# Fitting a minibinder to a winged helix-turn-helix domain

The target is a winged helix-turn-helix domain-containing protein from Parvibaculum sp., and the binder is an 81-residue minibinder.

Target sequence: MRQEERYWDHILAVLIVRGGTAPAGDVIAAVARRAGLTAADMRPTNADGRPKYKCHIEAAKQYLRHSGLVVSSGRGTWSITSKGKSSYPLSGKRHIAIKRSGNAHWY

Starting design: LEDLIALARSDGAADELTSEQKDRVYDAFKENPAEARRFLARVKEAVRRAPPGSAERRRLKDLLRVTKNAKDFIREYFPDQ

This is the structural model for those sequences.
Amino acid sequence: MRQEERYWDHILAVLIVRGGTAPAGDVIAAVARRAGLTAADMRPTNADGRPKYKCHIEAAKQYLRHSGLVVSSGRGTWSITSKGKSSYPLSGKRHIAIKRSGNAHWY
Amino acid sequence: LEDLIALARSDGAADELTSEQKDRVYDAFKENPAEARRFLARVKEAVRRAPPGSAERRRLKDLLRVTKNAKDFIREYFPDQ
């Protein structure tokens, strides 16, 4: 299972529970907790010092945004779209998502 | 996108890009990959020229990371670019 794919439903669920919109930092923190990330999972950083797990969650958000399920809604917030609400949960469905071509290395 | 390089050079600029600014970088690789790759080259050059240890260099490295991640994201999910 790809790291970013594990976060898709968590992002949607967090946004739904929080009334459809929430600050990006709050979504990332809640997603990390829902995914069961340990301190060891959160410790690795990129060369610039930023935690890799946050970059993975942001990549997952970009997938959802390019699929029409999430938008950036100003003031640092993310929002779920109507399509996102009707598509949740993505797991267990035949998802017509953007096809992944191979393994990517995220910086 | 040139405004993002200029912003990183500004005194008092925020240490992280906003979600909206990151979205703009990702959109650029999807919509105009040739221009986005030229932007990546300019960000790399800006990092090289920034004073070592400076806040400017740290902010430019963050922009570089986001830009590389956007390139890799589009290559992974939109490979016919």
């Amino acid at each position: 299972m790809r790291q970013e794919e594990r976060y898709w439903d968590h992002i949607l669920a967090v946004l739904i529970v929080r009334g459809g919109t929430a600050p990006a930092g709050d979504v990332i923190a809640a997603v990390a907790r829902r995914a069961g990330l340990t301190a060891a999972d959160m410790r690795p950083t990129n060369a610039d010092g930023r935690p890799k797990y946050k970059c993975h969650i942001e990549a997952a958000k970009q997938y959802l945004r390019h699929s029409g399920l999430v938008v950036s809604s100003g003031r640092g917030t993310w929002s779920i779209t109507s399509k996102g609400k009707s598509s949740y949960p993505l797991s267990g469905k035949r998802h017509i998502a953007i096809k992944r071509s191979g393994n990517a290395h995220w910086y | 996108l040139e405004d993002l390089i200029a912003l990183a050079r500004s005194d008092g600029a925020a240490d992280e890009l906003t979600s909206e600014q990151k979205d703009r970088v990702y959109d650029a690789f999807k919509e105009n990959p040739a221009e986005a790759r030229r932007f990546l080259a300019r960000v790399k050059e800006a990092v090289r020229r920034a004073p070592p240890g400076s806040a400017e260099r740290r902010r430019l490295k963050d922009l570089l990371r986001v830009t590389k991640n956007a390139k890799d994201f589009i290559r992974e999910y939109f490979p016919d670019q």

The design meets the target mainly through helices 2 and 4. In helix 2, binder D23 forms salt bridges with target K61 and R65, while binder S19 and E20 reach the target's strands. In helix 4, binder R65 and D62 face the target loop carrying D48 and R50, and binder F73 and Y77 lie against target Y63. All structures and binding effects here are computed estimates that only experiments could confirm.

Substitutions always refer to the binder, and each step starts from the best design so far.

## Helix 4 and its surroundings

Step 1. What does E20K/R65F do across helices 2 and 4?

Result: It is predicted to be severely damaging and is dropped. Binder E20 had hydrogen-bonded to the target G74 backbone, and binder R65 had paired with target D48. The variant cannot be placed reliably, so neither its contacts nor the blame can be assigned.

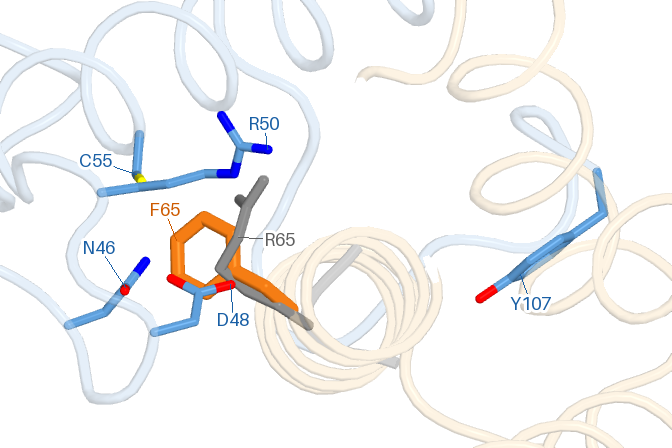
R65F near target N46, D48, R50 and C55, with the old side chain gray, the new one orange and target residues blue. In every panel, a dashed line is a polar contact in that particular model; the description keeps to bonds found in a majority of the models.

Step 2. How does R65I/P79Q, in helix 4 and the following loop, compare?

Result: It is inferior by the score and is set aside. Isoleucine touches target N46 and D48 but cannot form arginine's salt bridge, and glutamine loses proline's contact with target S101. Either substitution could be responsible.

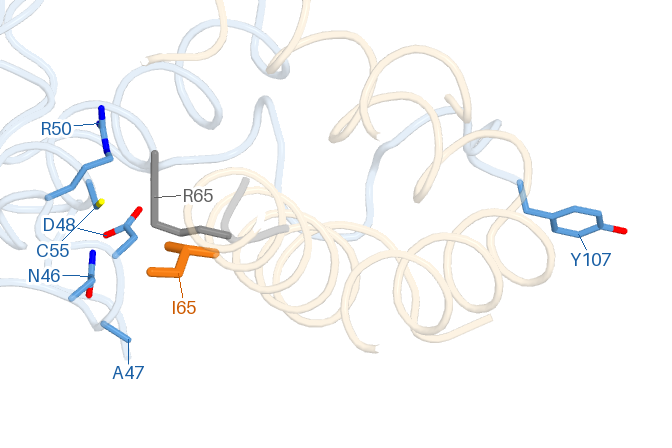
R65I beside target N46, D48, R50 and C55.

Step 3. What follows from N69D in helix 4?

Result: The substitution is predicted to weaken binding and is not kept. Asparagine only grazes target C55, and aspartate finds no stable partner. Binder R65 also loses its contacts with target D48 and C55, suggesting that the new charge unsettles its neighbours.

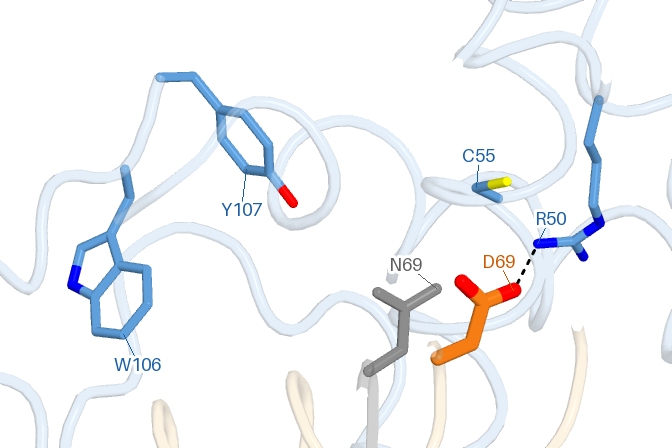
N69D with target R50, C55, W106 and Y107.

Step 4. What is the effect of Y77F, near the end of helix 4?

Result: It is predicted to be harmful, so tyrosine stays. Phenylalanine still lies against target Y63 and trades target I98 for R2 and W106. It lacks the hydroxyl that bonds to target E4, which probably explains the loss.

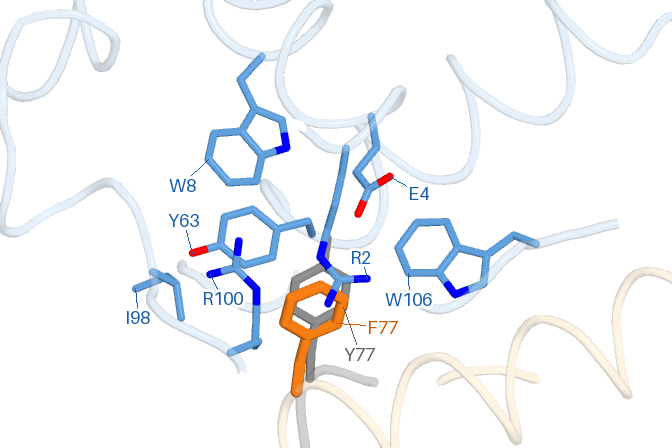
Y77F among target R2, E4, Y63, I98 and W106.

Step 5. How does R38A/R65G/D72S/D80N, spanning helix 3 to the tail, fare?

Result: It is predicted to improve binding and becomes the best design so far. Binder positions 38 and 80 have no lasting target contact before or after, and position 72 loses a faint one with target W106. Glycine at 65 gives up the salt bridge to target D48 but also removes a positive charge near target R50. That relief may help, though no substitution is isolated.

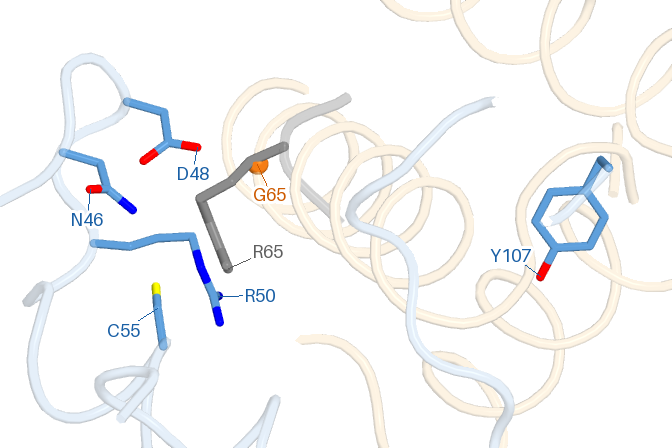
R65G facing target N46, D48, R50 and C55.

## Helix 2 and the helix 4 contacts alongside it

Step 6. What happens with S19D in helix 2?

Result: It is predicted to impair binding, and serine is retained. Aspartate preserves the hydrogen bond to target W78, but binder E20 loses its contact with target S72. The larger, charged side chain may displace its neighbour.

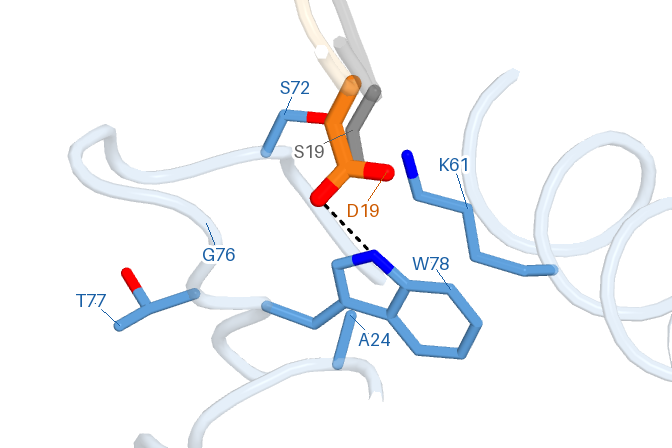
S19D near target K61, S72 and W78.

Step 7. What does Y26F/R75K/E76W/F78M do to the interface?

Result: It is far inferior by the score and is discarded. Binder F26 still meets target Q62, but the region around the end of helix 4 loosens. Binder positions 75 and 76 lose their backbone hydrogen bonds to target S101, and tryptophan exchanges a salt bridge with target R2 for contact with M1. Methionine abandons target H66 and I98, and binder Y77 loses its bond to target E4. The cost may be shared.

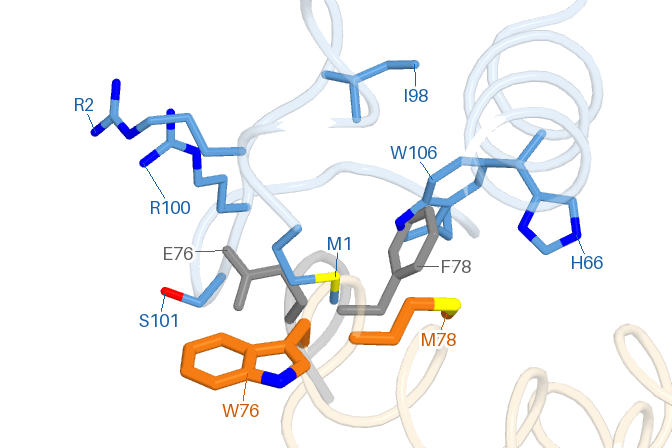
E76W and F78M with target M1, R2, H66, I98 and S101.

Step 8. How does helix 2 respond to D23T/K30L?

Result: The pair is predicted to weaken binding greatly and is dropped. No dependable binding arrangement emerges. Binder K30 had only brushed target H66, whereas D23 had paired with target K61 and R65 and hydrogen-bonded to target Q62 and S72. Short, neutral threonine cannot form those salt bridges, making it the likelier, though unproven, cause.

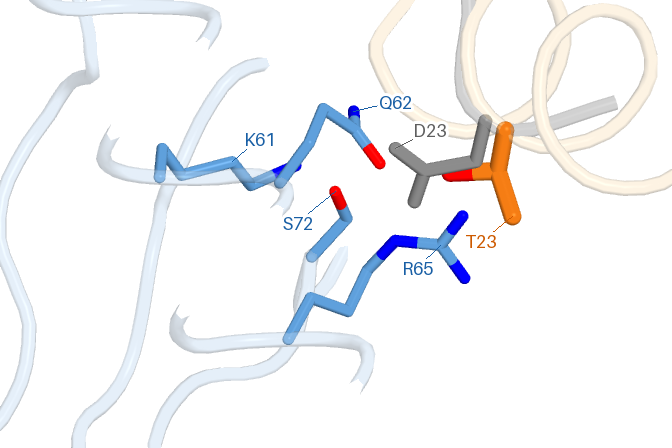
D23T, laid onto the earlier design's pose, with target K61, Q62, R65 and S72.

Step 9. What comes of K22Q/K61R, in helices 2 and 4?

Result: The pair is predicted to be advantageous and is carried forward. Glutamine surrenders a salt bridge with target E58 but ends the close approach of like charges with target R50. At binder position 61, lysine had hardly reached target D48, while arginine rests against it and hydrogen-bonds to the target A47 backbone. Either or both could help.

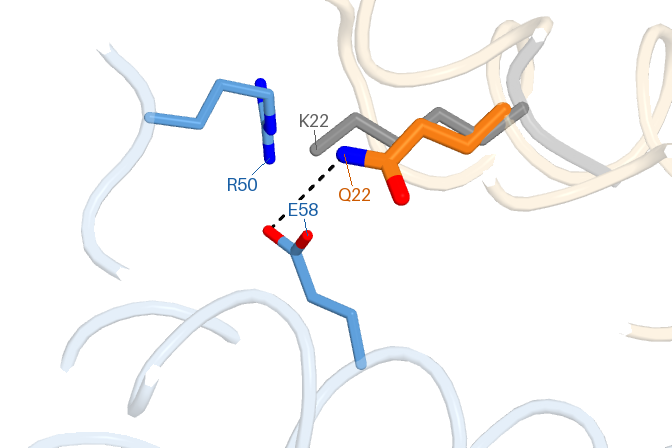
K22Q beside target R50 and E58.

## The edges of the interface

Step 10. What does E76Y do near the end of helix 4?

Result: It is predicted to strengthen binding and joins the best design so far. Glutamate's salt bridge, at this stage with target R100, gives way to a ring lying against target R2. Binder S72 also gains a hydrogen bond to that arginine. An aromatic face suits arginine's flat charged group, although step 7 suggests that not every ring or context will serve.

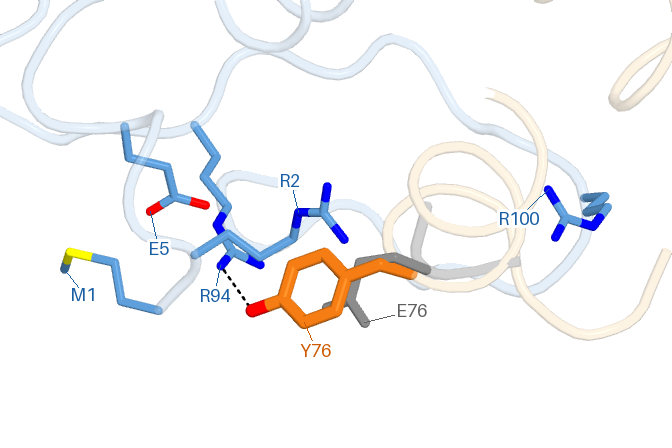
E76Y near target R2, E5 and R100.

Step 11. How does S19D fare in this updated design?

Result: It is predicted to be harmful and is not adopted. Aspartate keeps the bond to target W78, adding a salt bridge with target K61 and a hydrogen bond to target S72. However, binder E20 leaves target S72 and switches its hydrogen bond from the target G74 backbone to that of R75. Disturbing E20 apparently outweighs the gains.

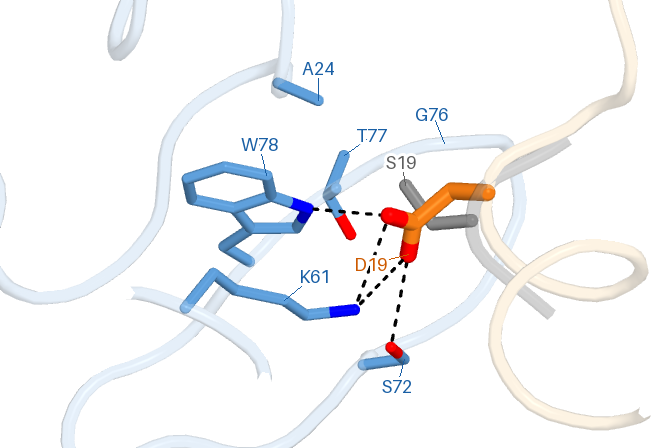
S19D with target K61, S72, G76 and W78.

Step 12. What happens when E16Q/E20L/K68H/F78N alters both ends of the interface?

Result: The set is predicted to impair binding sharply and is dropped. Binder positions 16 and 68 lose salt bridges with target K54 and D48, respectively. Leucine still touches target S72 but cannot hydrogen-bond to G74, and asparagine gives up the contact with target H66. The binder shifts, and its R61 and L64 leave the target D48 loop. No single cause can be separated out.

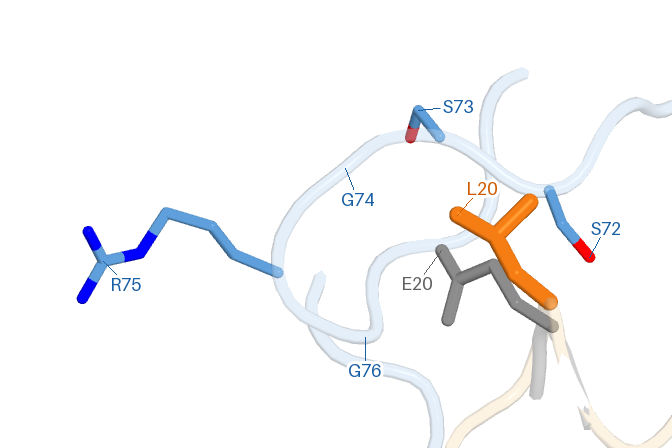
E20L beside target S72, S73, G74 and R75.

## Along the paired helices

Step 13. How does Q22K/Y26F/R61K/S72D, in helices 2 and 4, compare?

Result: It is far inferior by the score and is set aside. Binder K22 regains target E58 but again sits near the like-charged R50. Binder K61 loses the bond to the target A47 backbone, and D72 loses the bond to target R2. Binder F26 keeps its contact with target Q62. Undoing earlier substitutions plausibly contributes, but the missing hydroxyl at 26 may matter too.

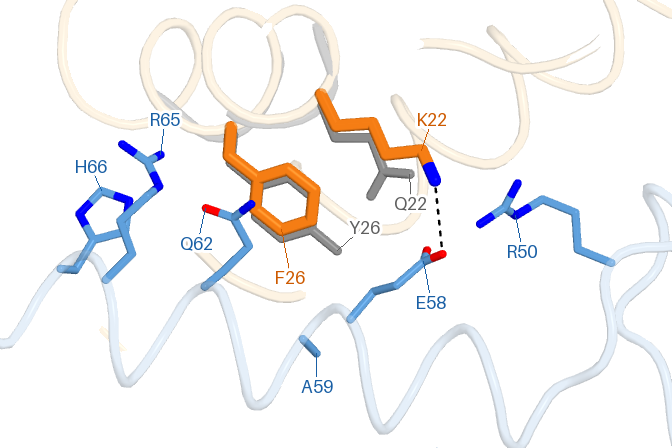
Y26F and Q22K with target R50, E58, Q62 and H66.

Step 14. What is the effect of Y26W alone, in helix 2?

Result: It is predicted to be very damaging, so tyrosine remains. Tryptophan reaches target A59 as well as Q62, and new hydrogen bonds appear elsewhere. Yet binder F73 loses target Q62 and Y63, and binder S72 loses target R2. The bulkier ring seems to upset the seating of helix 4. Both phenylalanine variants also fare badly, so the site may suit tyrosine specifically.

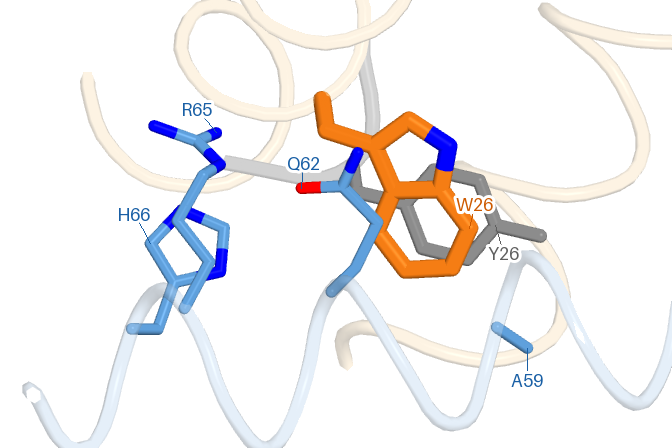
Y26W near target A59, Q62, R65 and H66.

Step 15. What follows from S19D/V25I in helix 2?

Result: The pair is predicted to weaken binding and is not kept. Binder position 25 stays clear of the target with either residue. Aspartate again engages target K61, S72 and W78, while binder E20 loses target S72 and G74. This echoes steps 6 and 11 and points toward S19D.

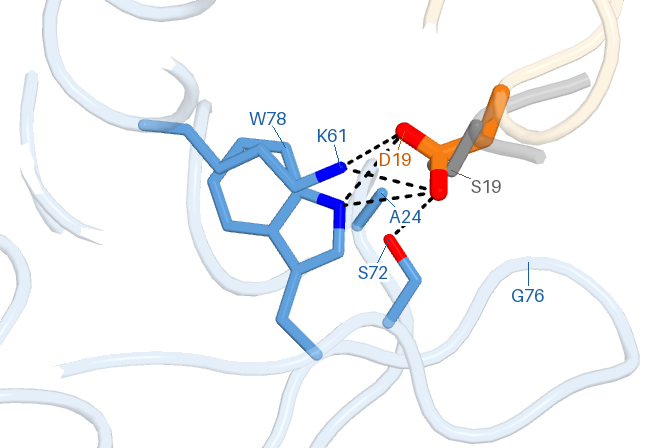
S19D among target A24, K61, S72 and W78.

Step 16. How does E20Q/K30Q/L64I/N69M, across both helices, fare?

Result: It is inferior by the score and is dropped. Binder Q20 moves its hydrogen bond from the target G74 backbone to that of S73. Binder Q30 bonds to target H66 as binder D27 loses that partner. Isoleucine keeps contact with target D48, and methionine settles against target C55 and A59, but binder Y77 loses target E4. These mixed changes do not single out a cause.

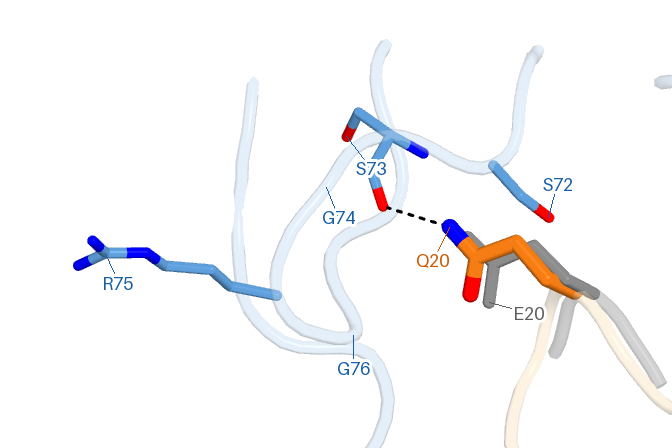
E20Q beside target S72, S73 and G74.

## What the target wants

The overall best design comes from step 10 and carries K22Q/R38A/K61R/R65G/D72S/E76Y/D80N. It is far superior to the start by the score, and its interface is predicted with confidence.

Final design: LEDLIALARSDGAADELTSEQQDRVYDAFKENPAEARAFLARVKEAVRRAPPGSAERRRLRDLLGVTKNAKSFIRYYFPNQ

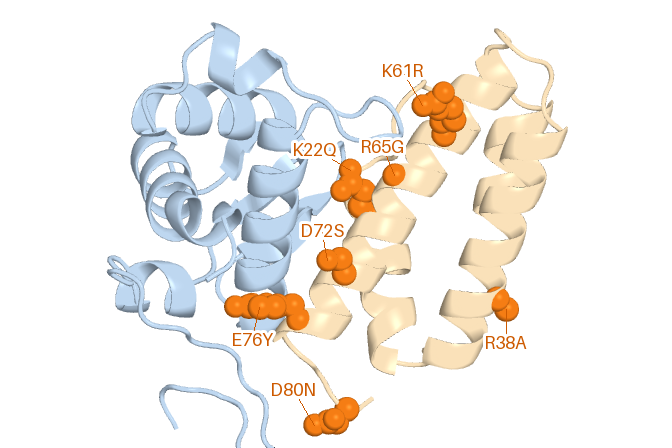
The whole final complex, with the target pale blue, the binder pale orange and side chains that differ from the start as orange spheres.

Along helix 2, the predictions favor acids at binder positions 23 and 27, facing the target's basic K61 and R65 patch. They favor small, neutral serine at 19 for target W78, glutamate at 20 for the target G74 backbone, and tyrosine at 26 against target Q62.

Around helix 4, they favor aromatic side chains: binder F73 and F78 by target H66, Y76 against target R2, and Y77 with its hydroxyl available to target E4. The target's D48 and R50 loop appears to suit binder R61, L64 and K68 beside the acid and D62 beside the arginine. Neutral Q22, G65 and S72 are also favored, though their support comes from combined substitutions.

The predictions argue against aspartate at binder positions 19 and 69, tryptophan at 26, phenylalanine at 77 and, less certainly, positive charge crowding target R50. Above all, they favor new contacts that leave the neighbouring ones in place.